# Side chains at the interface of a nanobody and a TfoX domain

The target is a TfoX N-terminal domain-containing protein from Candidatus Staskawiczbacteria.

Target sequence: MVKDNSFYKYIIYDVLHNIQGITSKSMFGGWGIYKNGKIFAIIIENELYFKESSGNKKYFEHISSHKFSYDRKGKTIEMAYWLVPEELLENRQEIRELLEISIK

Starting nanobody, numbered sequentially like the target: QVQLVESGGGSVQAGGSLRLSCAASGSTSNIIIMGWYRQAPGKQRELVAAIRSRGRTRYADFVKGRFTISRDNAKNTVYLQMNSLKPEDTAVYYCKAARYEGNRLLIVLEYWGQGTQVTVSS

Modelled complex:
């Protein structure tokens, strides 16, 4: 498995540029992203996922997003993290608004 | 505003096939996803299949490869090819479209068609 840091750099230094309290930690297969020490997102396989919250679940359902999943011992394990659509990554104002909704 | 018109429903014997069509008209430039939902009497409406504007598809688990969603971008039309139909597939099938309101990507407007009946006899 090849870990490509260019997407991580795009997210941290471009998409989330100048947002206060953003930190990140390397994790197996990707990155965890934190706001004020609380995880709200992960980066896996060059895709951004936001942790499900009461504030963001309906949005992700409306756009028919999907949760990150992986196979383990013949079973599919689903994590409560929703794929952030690519068009949001290109719109700083909207993704920051989704972040605020997500961390409430 | 978007209007959706379904067609292609009808009655078929178990094991048969139908092809549903949904044509979108009106303010279609910002449609981000179109898909099919179904509702049997006394049951909740459930996702069948969806296709995003960039082509990624999603299917409900019960489809199990029997249905295929596709899109004709030039006609703003989505299709649901339904093969190996079972009596359990009997339902009203609704087309759904979702679009952004202008450039507000967090404001999503949903539109629904009138529904088309699919009846599968044993």
């Amino acid at each position: 498995m090849v870990k490509d840091n260019s997407f991580y750099k795009y997210i941290i230094y471009d998409v989330l540029h100048n947002i206060q309290g953003i930190t990140s930690k390397s994790m197996f297969g990707g990155w965890g992203i934190y706001k004020n020490g609380k995880i709200f997102a992960i980066i896996i396989e060059n895709e951004l996922y936001f942790k499900e919250s009461s504030g963001n679940k309906k949005y992700f359902e409306h756009i028919s997003s999907h949760k990150f999943s992986y196979d383990r011992k013949g079973k599919t394990i689903e994590m409560a993290y929703w794929l952030v659509p690519e068009e949001l990554l290109e719109n700083r104002q909207e993704i920051r608004e989704l972040l605020e909704i997500s961390i409430k | 505003q978007v209007q959706l018109v379904e067609s292609g429903g009808g009655s078929v014997q178990a094991g048969g096939s139908l092809r549903l069509s949904c044509a979108a008209s009106g303010s279609t430039s910002n449609i981000i996803i179109m898909g099919w939902y179904r509702q049997a009497p006394g049951k909740q409406r459930e996702l069948v299949a969806a296709i995003r504007s960039r082509g990624r598809t999603r299917y409900a688990d019960f489809v199990k490869g029997r249905f295929t969603i596709s899109r004709d971008n030039a006609k703003n039309t989505v299709y649901l090819q339904m093969n190996s139909l079972k009596p359990e597939d009997t339902a009203v099938y609704y087309c759904k479209a979702a679009r952004y309101e202008g450039n507000r990507l967090l404001i999503v407007l949903e539109y629904w068609g009138q529904g088309t009946q699919v009846t599968v006899s044993s």

All structures and effects on binding described here are computed by a model, not measured.

## Arginines of CDR3 and CDR2

What does R104H do in the binder's CDR3?

Predicted binding is reduced relative to the starting design, which remains the reference. R104 forms salt bridges with target E94 and E97, whereas the histidine variant cannot be placed on the target with confidence. Histidine is shorter and mostly uncharged at neutral pH, so it probably serves this acidic pair poorly.

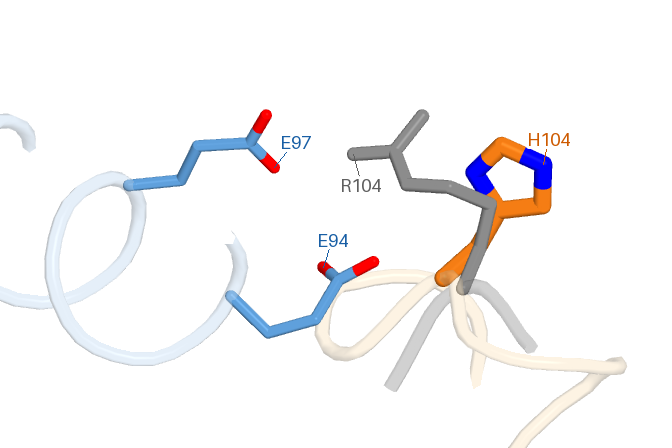
R104H near target E94 and E97, with the old side chain gray, the new one orange and target residues blue. Each close-up shows one of several predicted models, with close polar atoms joined by dashes; the text goes by what most predictions agree on, which may be fewer bonds.

How does R52T fare in CDR2?

It is predicted to be damaging and is dropped. R52 hydrogen-bonds to the backbone of target I63 and forms a salt bridge with target E87. With threonine, the binding pose is uncertain, plausibly because a short, neutral side chain cannot make both links.

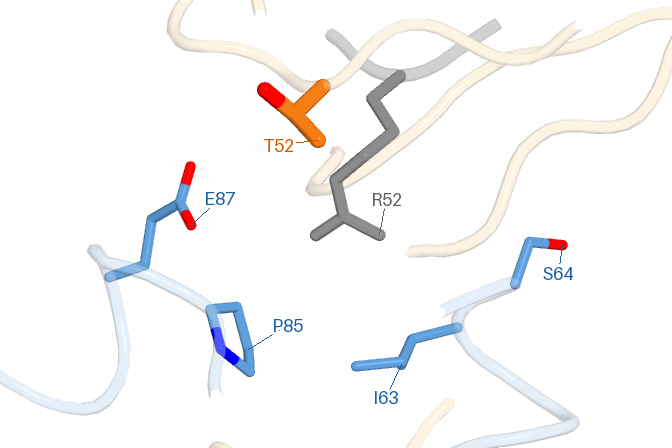
R52T with target I63, S64, P85 and E87.

## Around the target's I63 to H66 stretch

What happens with I33F in CDR1?

This variant is predicted to bind more tightly and becomes the reference. Isoleucine only grazes target I63 and S64, while phenylalanine rests against both, apparently filling spare room. Binder R56 also gains contact with target H66, and binder R58 a hydrogen bond to target S64, although binder K96 loses its bond to the backbone of target H62.

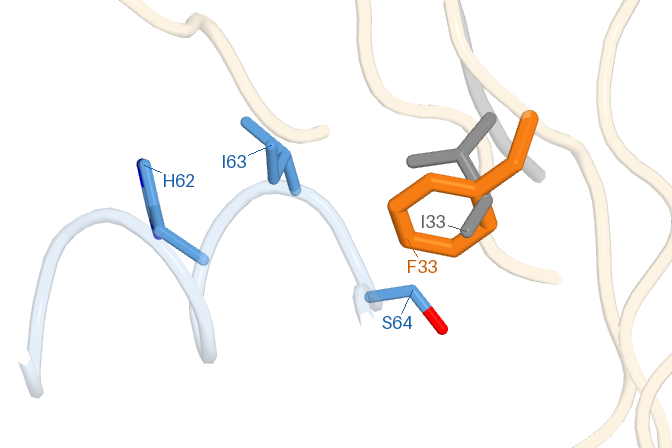
I33F beside target H62, I63 and S64.

What is the effect of R58S in CDR2?

Predicted binding is sharply reduced, so arginine stays. R58 hydrogen-bonds to target S64 and the backbone of target S65, and the serine variant has no reliable pose. Serine can form hydrogen bonds too, but probably lacks the reach to make these.

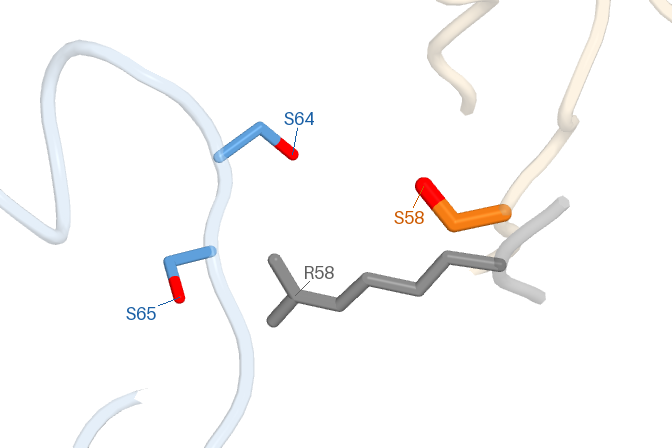
R58S near target S64 and S65.

And R56F, in the same loop?

The replacement is computed to be favorable and joins the reference. Arginine forms a salt bridge with target E47 and lies against target H66. Phenylalanine keeps only the H66 contact, and binder R58 loses its bond to target S64. An aromatic ring may suit the histidine's surface well enough to outweigh both losses.

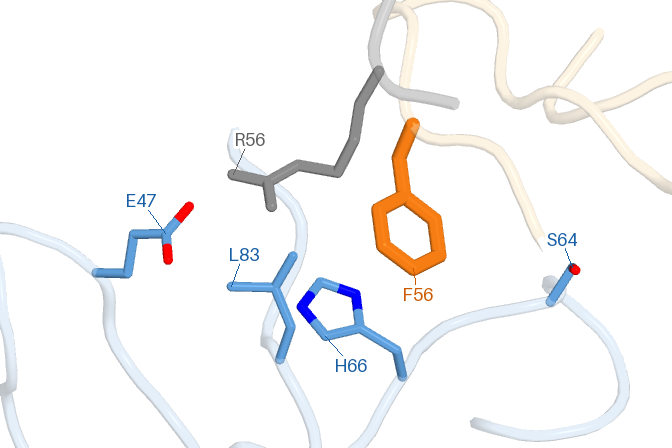
R56F with target E47, S64, H66 and L83.

## CDR3 against the target's helices

How does the binder respond to L106I?

It is predicted to bind much more weakly, and the variant is discarded. L106 nestles against target Y59, E97 and L98, while its backbone hydrogen-bonds to target E94. Isoleucine leaves the pose in doubt despite its equal size and similar hydrophobicity. Its branch next to the backbone may fit this site badly.

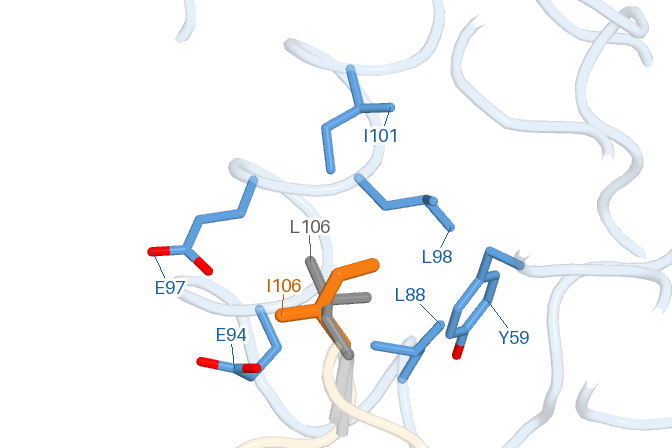
L106I among target Y59, L88, E94, E97, L98 and I101.

What about L106M?

Predicted binding is improved, and M106 is carried forward. Methionine preserves leucine's contacts and also leans on target E94, while binder R58 regains its bond to target S64. A flexible, unbranched chain probably follows the helical surface better than either branched residue.

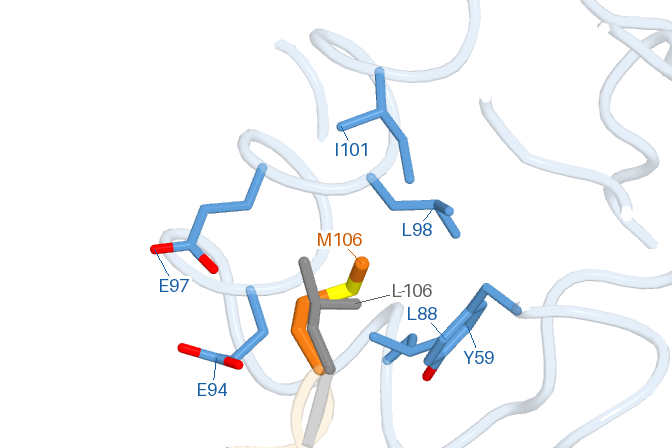
L106M among target Y59, L88, E94, E97, L98 and I101.

## Contacts across the CDRs

What follows from R52K in CDR2?

It is predicted to diminish binding, leaving the reference as it is. Arginine's links to target E87 and the I63 backbone give way to contact with target S64 and a hydrogen bond to its backbone. Binder F56 also loses touch with target H66. Taken with the threonine result, this suggests that the site needs arginine's long reach and broad hydrogen-bonding tip as well as its charge.

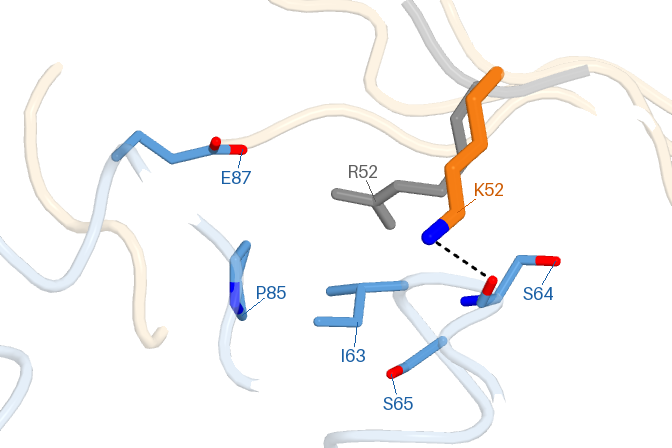
R52K with target I63, S64, S65, P85 and E87.

How does A98V turn out at the start of CDR3?

It is computed to be strongly unfavorable and is set aside. Alanine only brushes target H62, yet the valine variant has no dependable pose. So slight a contact explains little, though the added bulk may crowd the interface or disturb the loop.

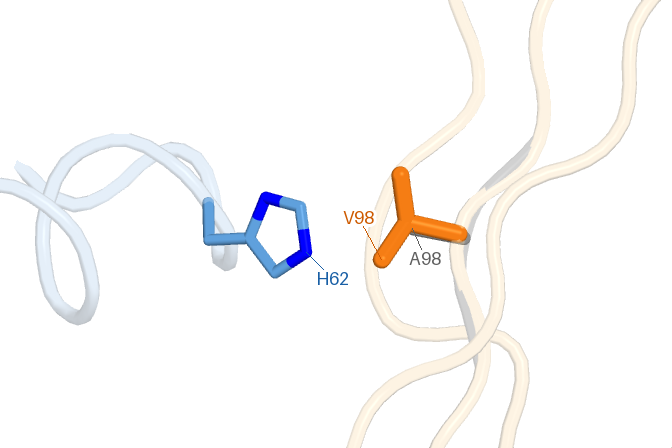
A98V near target H62, with the variant overlaid on the earlier design's pose.

What does R104D do further along CDR3?

Predicted binding is greatly reduced, and R104 is retained. Arginine lies along target E94 and pairs with both E94 and E97, while aspartate leaves the complex uncertain. A negative charge would be expected to repel these glutamates. As with histidine, the result points to a need for a long, positive side chain.

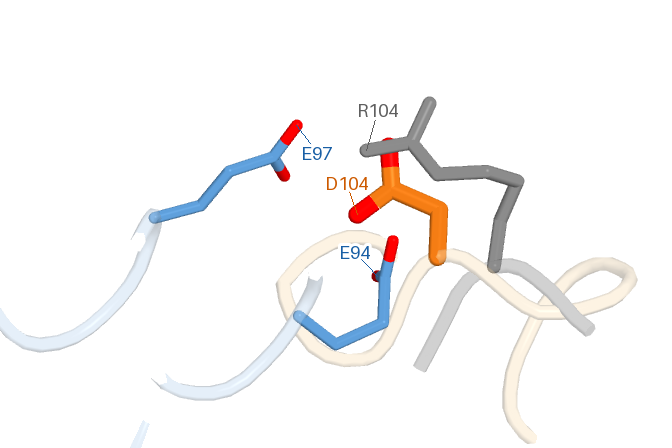
R104D near target E94 and E97, with the variant overlaid on the earlier design's pose.

What comes of V108T in the same loop?

This variant is predicted to bind far more weakly and is not kept. In the reference, V108 sits against target H62, but no trustworthy pose emerges with threonine. The two residues are nearly the same shape, so the likely cost is placing a hydroxyl where a methyl group makes nonpolar contact.

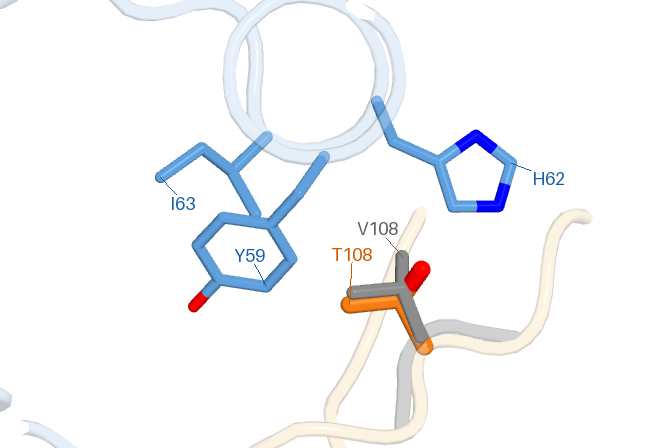
V108T beside target Y59, H62 and I63, with the variant overlaid on the earlier design's pose.

How does F33L compare in CDR1?

It is predicted to be very damaging, so phenylalanine remains. Leucine still touches target I63 and S64, and the only contact lost is binder R58's hydrogen bond to S64, which hardly explains so large a drop. Since isoleucine also does worse than phenylalanine, the broad, flat ring may be what matters.

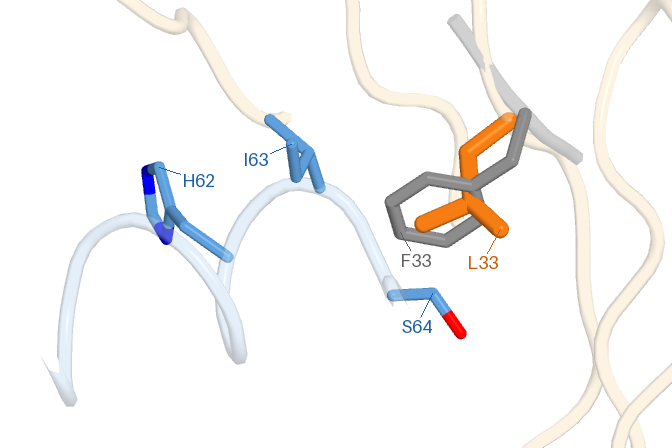
F33L beside target H62, I63 and S64.

What happens when CDR3 carries Y100F?

Predicted binding is markedly reduced, and the reference keeps tyrosine. Y100 both lies against target E87 and hydrogen-bonds to it, whereas the phenylalanine variant cannot be positioned reliably. Only the hydroxyl is removed, which suggests that its bond to the glutamate is an important anchor.

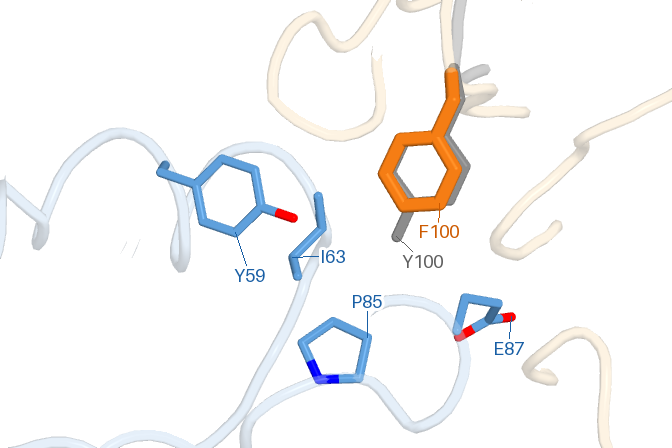
Y100F with target Y59, I63, P85 and E87.

And when it carries V108D?

The replacement is computed to be highly unfavorable and is dropped. Valine's contact with target H62 again gives way to an uncertain pose. Partly burying a charge is costly, and the aspartate and threonine results together suggest that this position should be nonpolar.

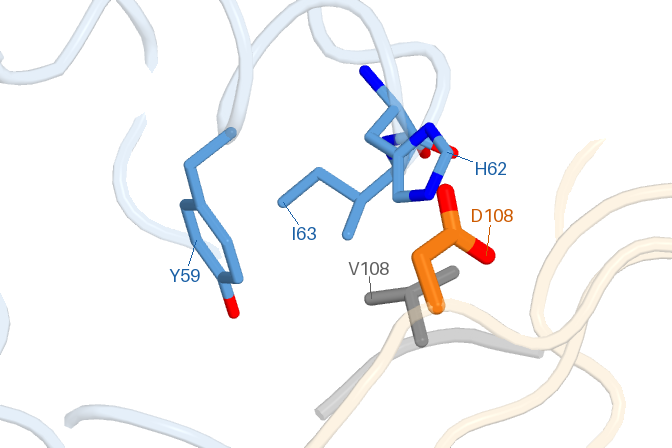
V108D beside target Y59, H62 and I63, with the variant overlaid on the earlier design's pose.

## CDR2 and the base of CDR3

What does A50N bring to CDR2?

It is predicted to boost binding, and this variant becomes the reference. Alanine scarcely reaches target S64, while asparagine hydrogen-bonds to it, probably because a compact amide suits the serine's polar group. Binder R54 also gains a salt bridge with target E90. In exchange, binder R58 loses its bond to S64, and binder M106 its side-chain contact with target E94.

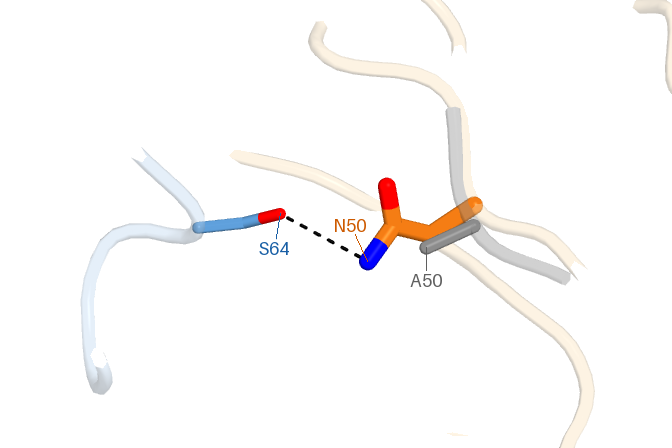
A50N next to target S64.

What about N50Y at that position?

Predicted binding is greatly reduced, so N50 stays. Tyrosine trades asparagine's bond to target S64 for contact with that residue and hydrogen bonds to the S64 and S65 backbone. Binder R52 gains a bond to the S64 backbone, and binder R104 and M106 settle against target E94, but binder R54 loses its salt bridge with target E90. The many new contacts leave the drop unexplained, although a bulky ring may strain the fit.

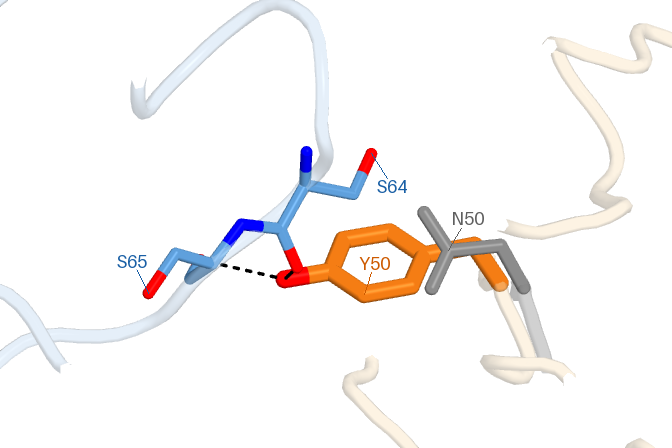
N50Y next to target S64 and S65.

How does A98P fare in CDR3?

It is predicted to diminish binding severely and is not adopted. Proline, like alanine, only skims target H62. Binder R104 and M106 gain contact with target E94, while binder R54 loses its pairing with target E90. These shifts give no clear cause, but proline and valine may both be too bulky or restrictive for the base of the loop.

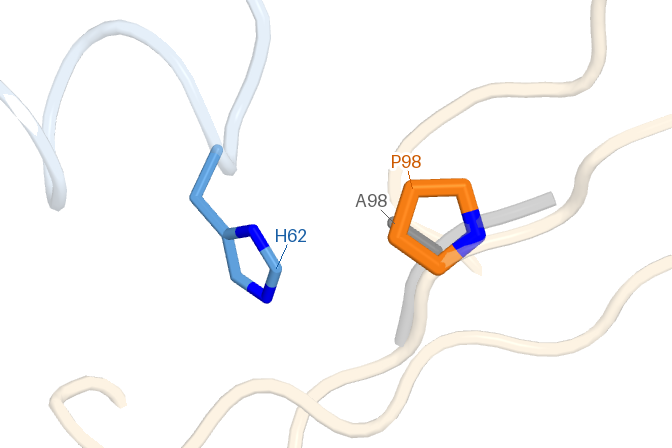
A98P near target H62.

What is the result of R58F in CDR2?

The variant is predicted to bind more weakly, and the reference stands. Arginine hydrogen-bonds to the backbone of target S65, whereas phenylalanine makes no consistent contact with the target. Serine seems too short here, and phenylalanine has the size but no hydrogen-bond donor.

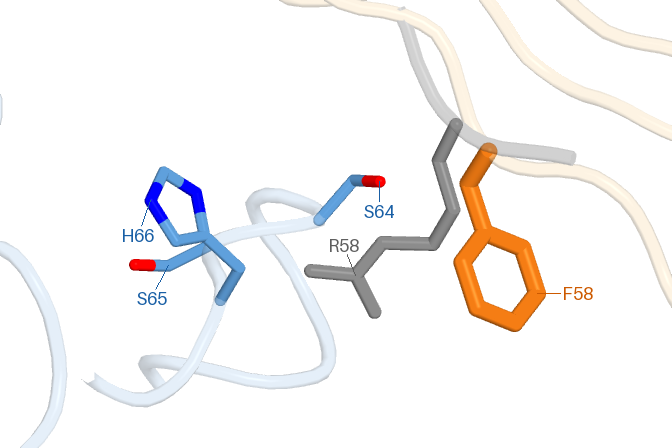
R58F near target S64, S65 and H66.

## The resulting complex

The best design overall carries I33F/A50N/R56F/L106M. Its modelled interface is confident, and its predicted binding is greatly improved over the start.

Final sequence: QVQLVESGGGSVQAGGSLRLSCAASGSTSNIIFMGWYRQAPGKQRELVANIRSRGFTRYADFVKGRFTISRDNAKNTVYLQMNSLKPEDTAVYYCKAARYEGNRLMIVLEYWGQGTQVTVSS

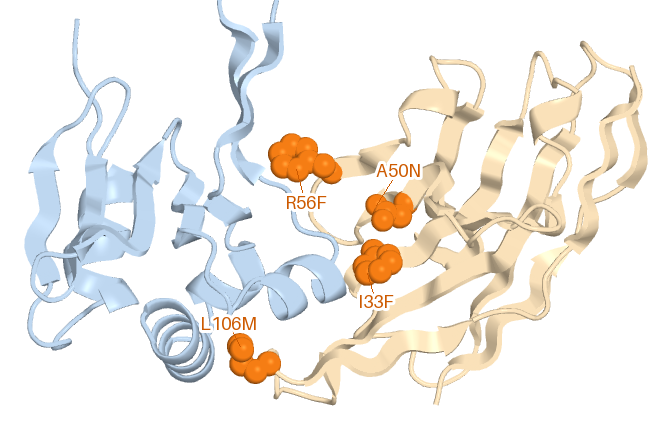
The whole final complex, with the target pale blue, the binder pale orange and side chains that differ from the start as orange spheres.

## What this target wants from a binder

The predictions favor arginine at binder 104, facing target E94 and E97, and at binder 52, linking target E87 to the I63 backbone. They also favor tyrosine at binder 100, with its hydroxyl available to E87. Binder R54 pairs with target E86 and E90 in the final model, though it is never varied.

Along target residues 63 to 66, the preferred binder residues are phenylalanine at 33 against I63 and S64, asparagine at 50 bonding to S64, phenylalanine at 56 against H66 and nearby L83, and arginine at 58 reaching the S65 backbone.

On the target's helices, the predictions favor flexible methionine at binder 106 against Y59, E97 and L98, nonpolar valine at 108 against Y59 and H62, and small alanine at 98. Binder I32 and L105, also unvaried, add contacts with target I63 and with the surface around target L88, respectively.

The predictions argue against replacing the arginines at binder 52, 58 and 104, and against polar groups at 108, a bulky ring at 50, or valine or proline at 98. Even close substitutes, such as lysine at 52, phenylalanine at 100 and isoleucine at 106, are computed to weaken binding.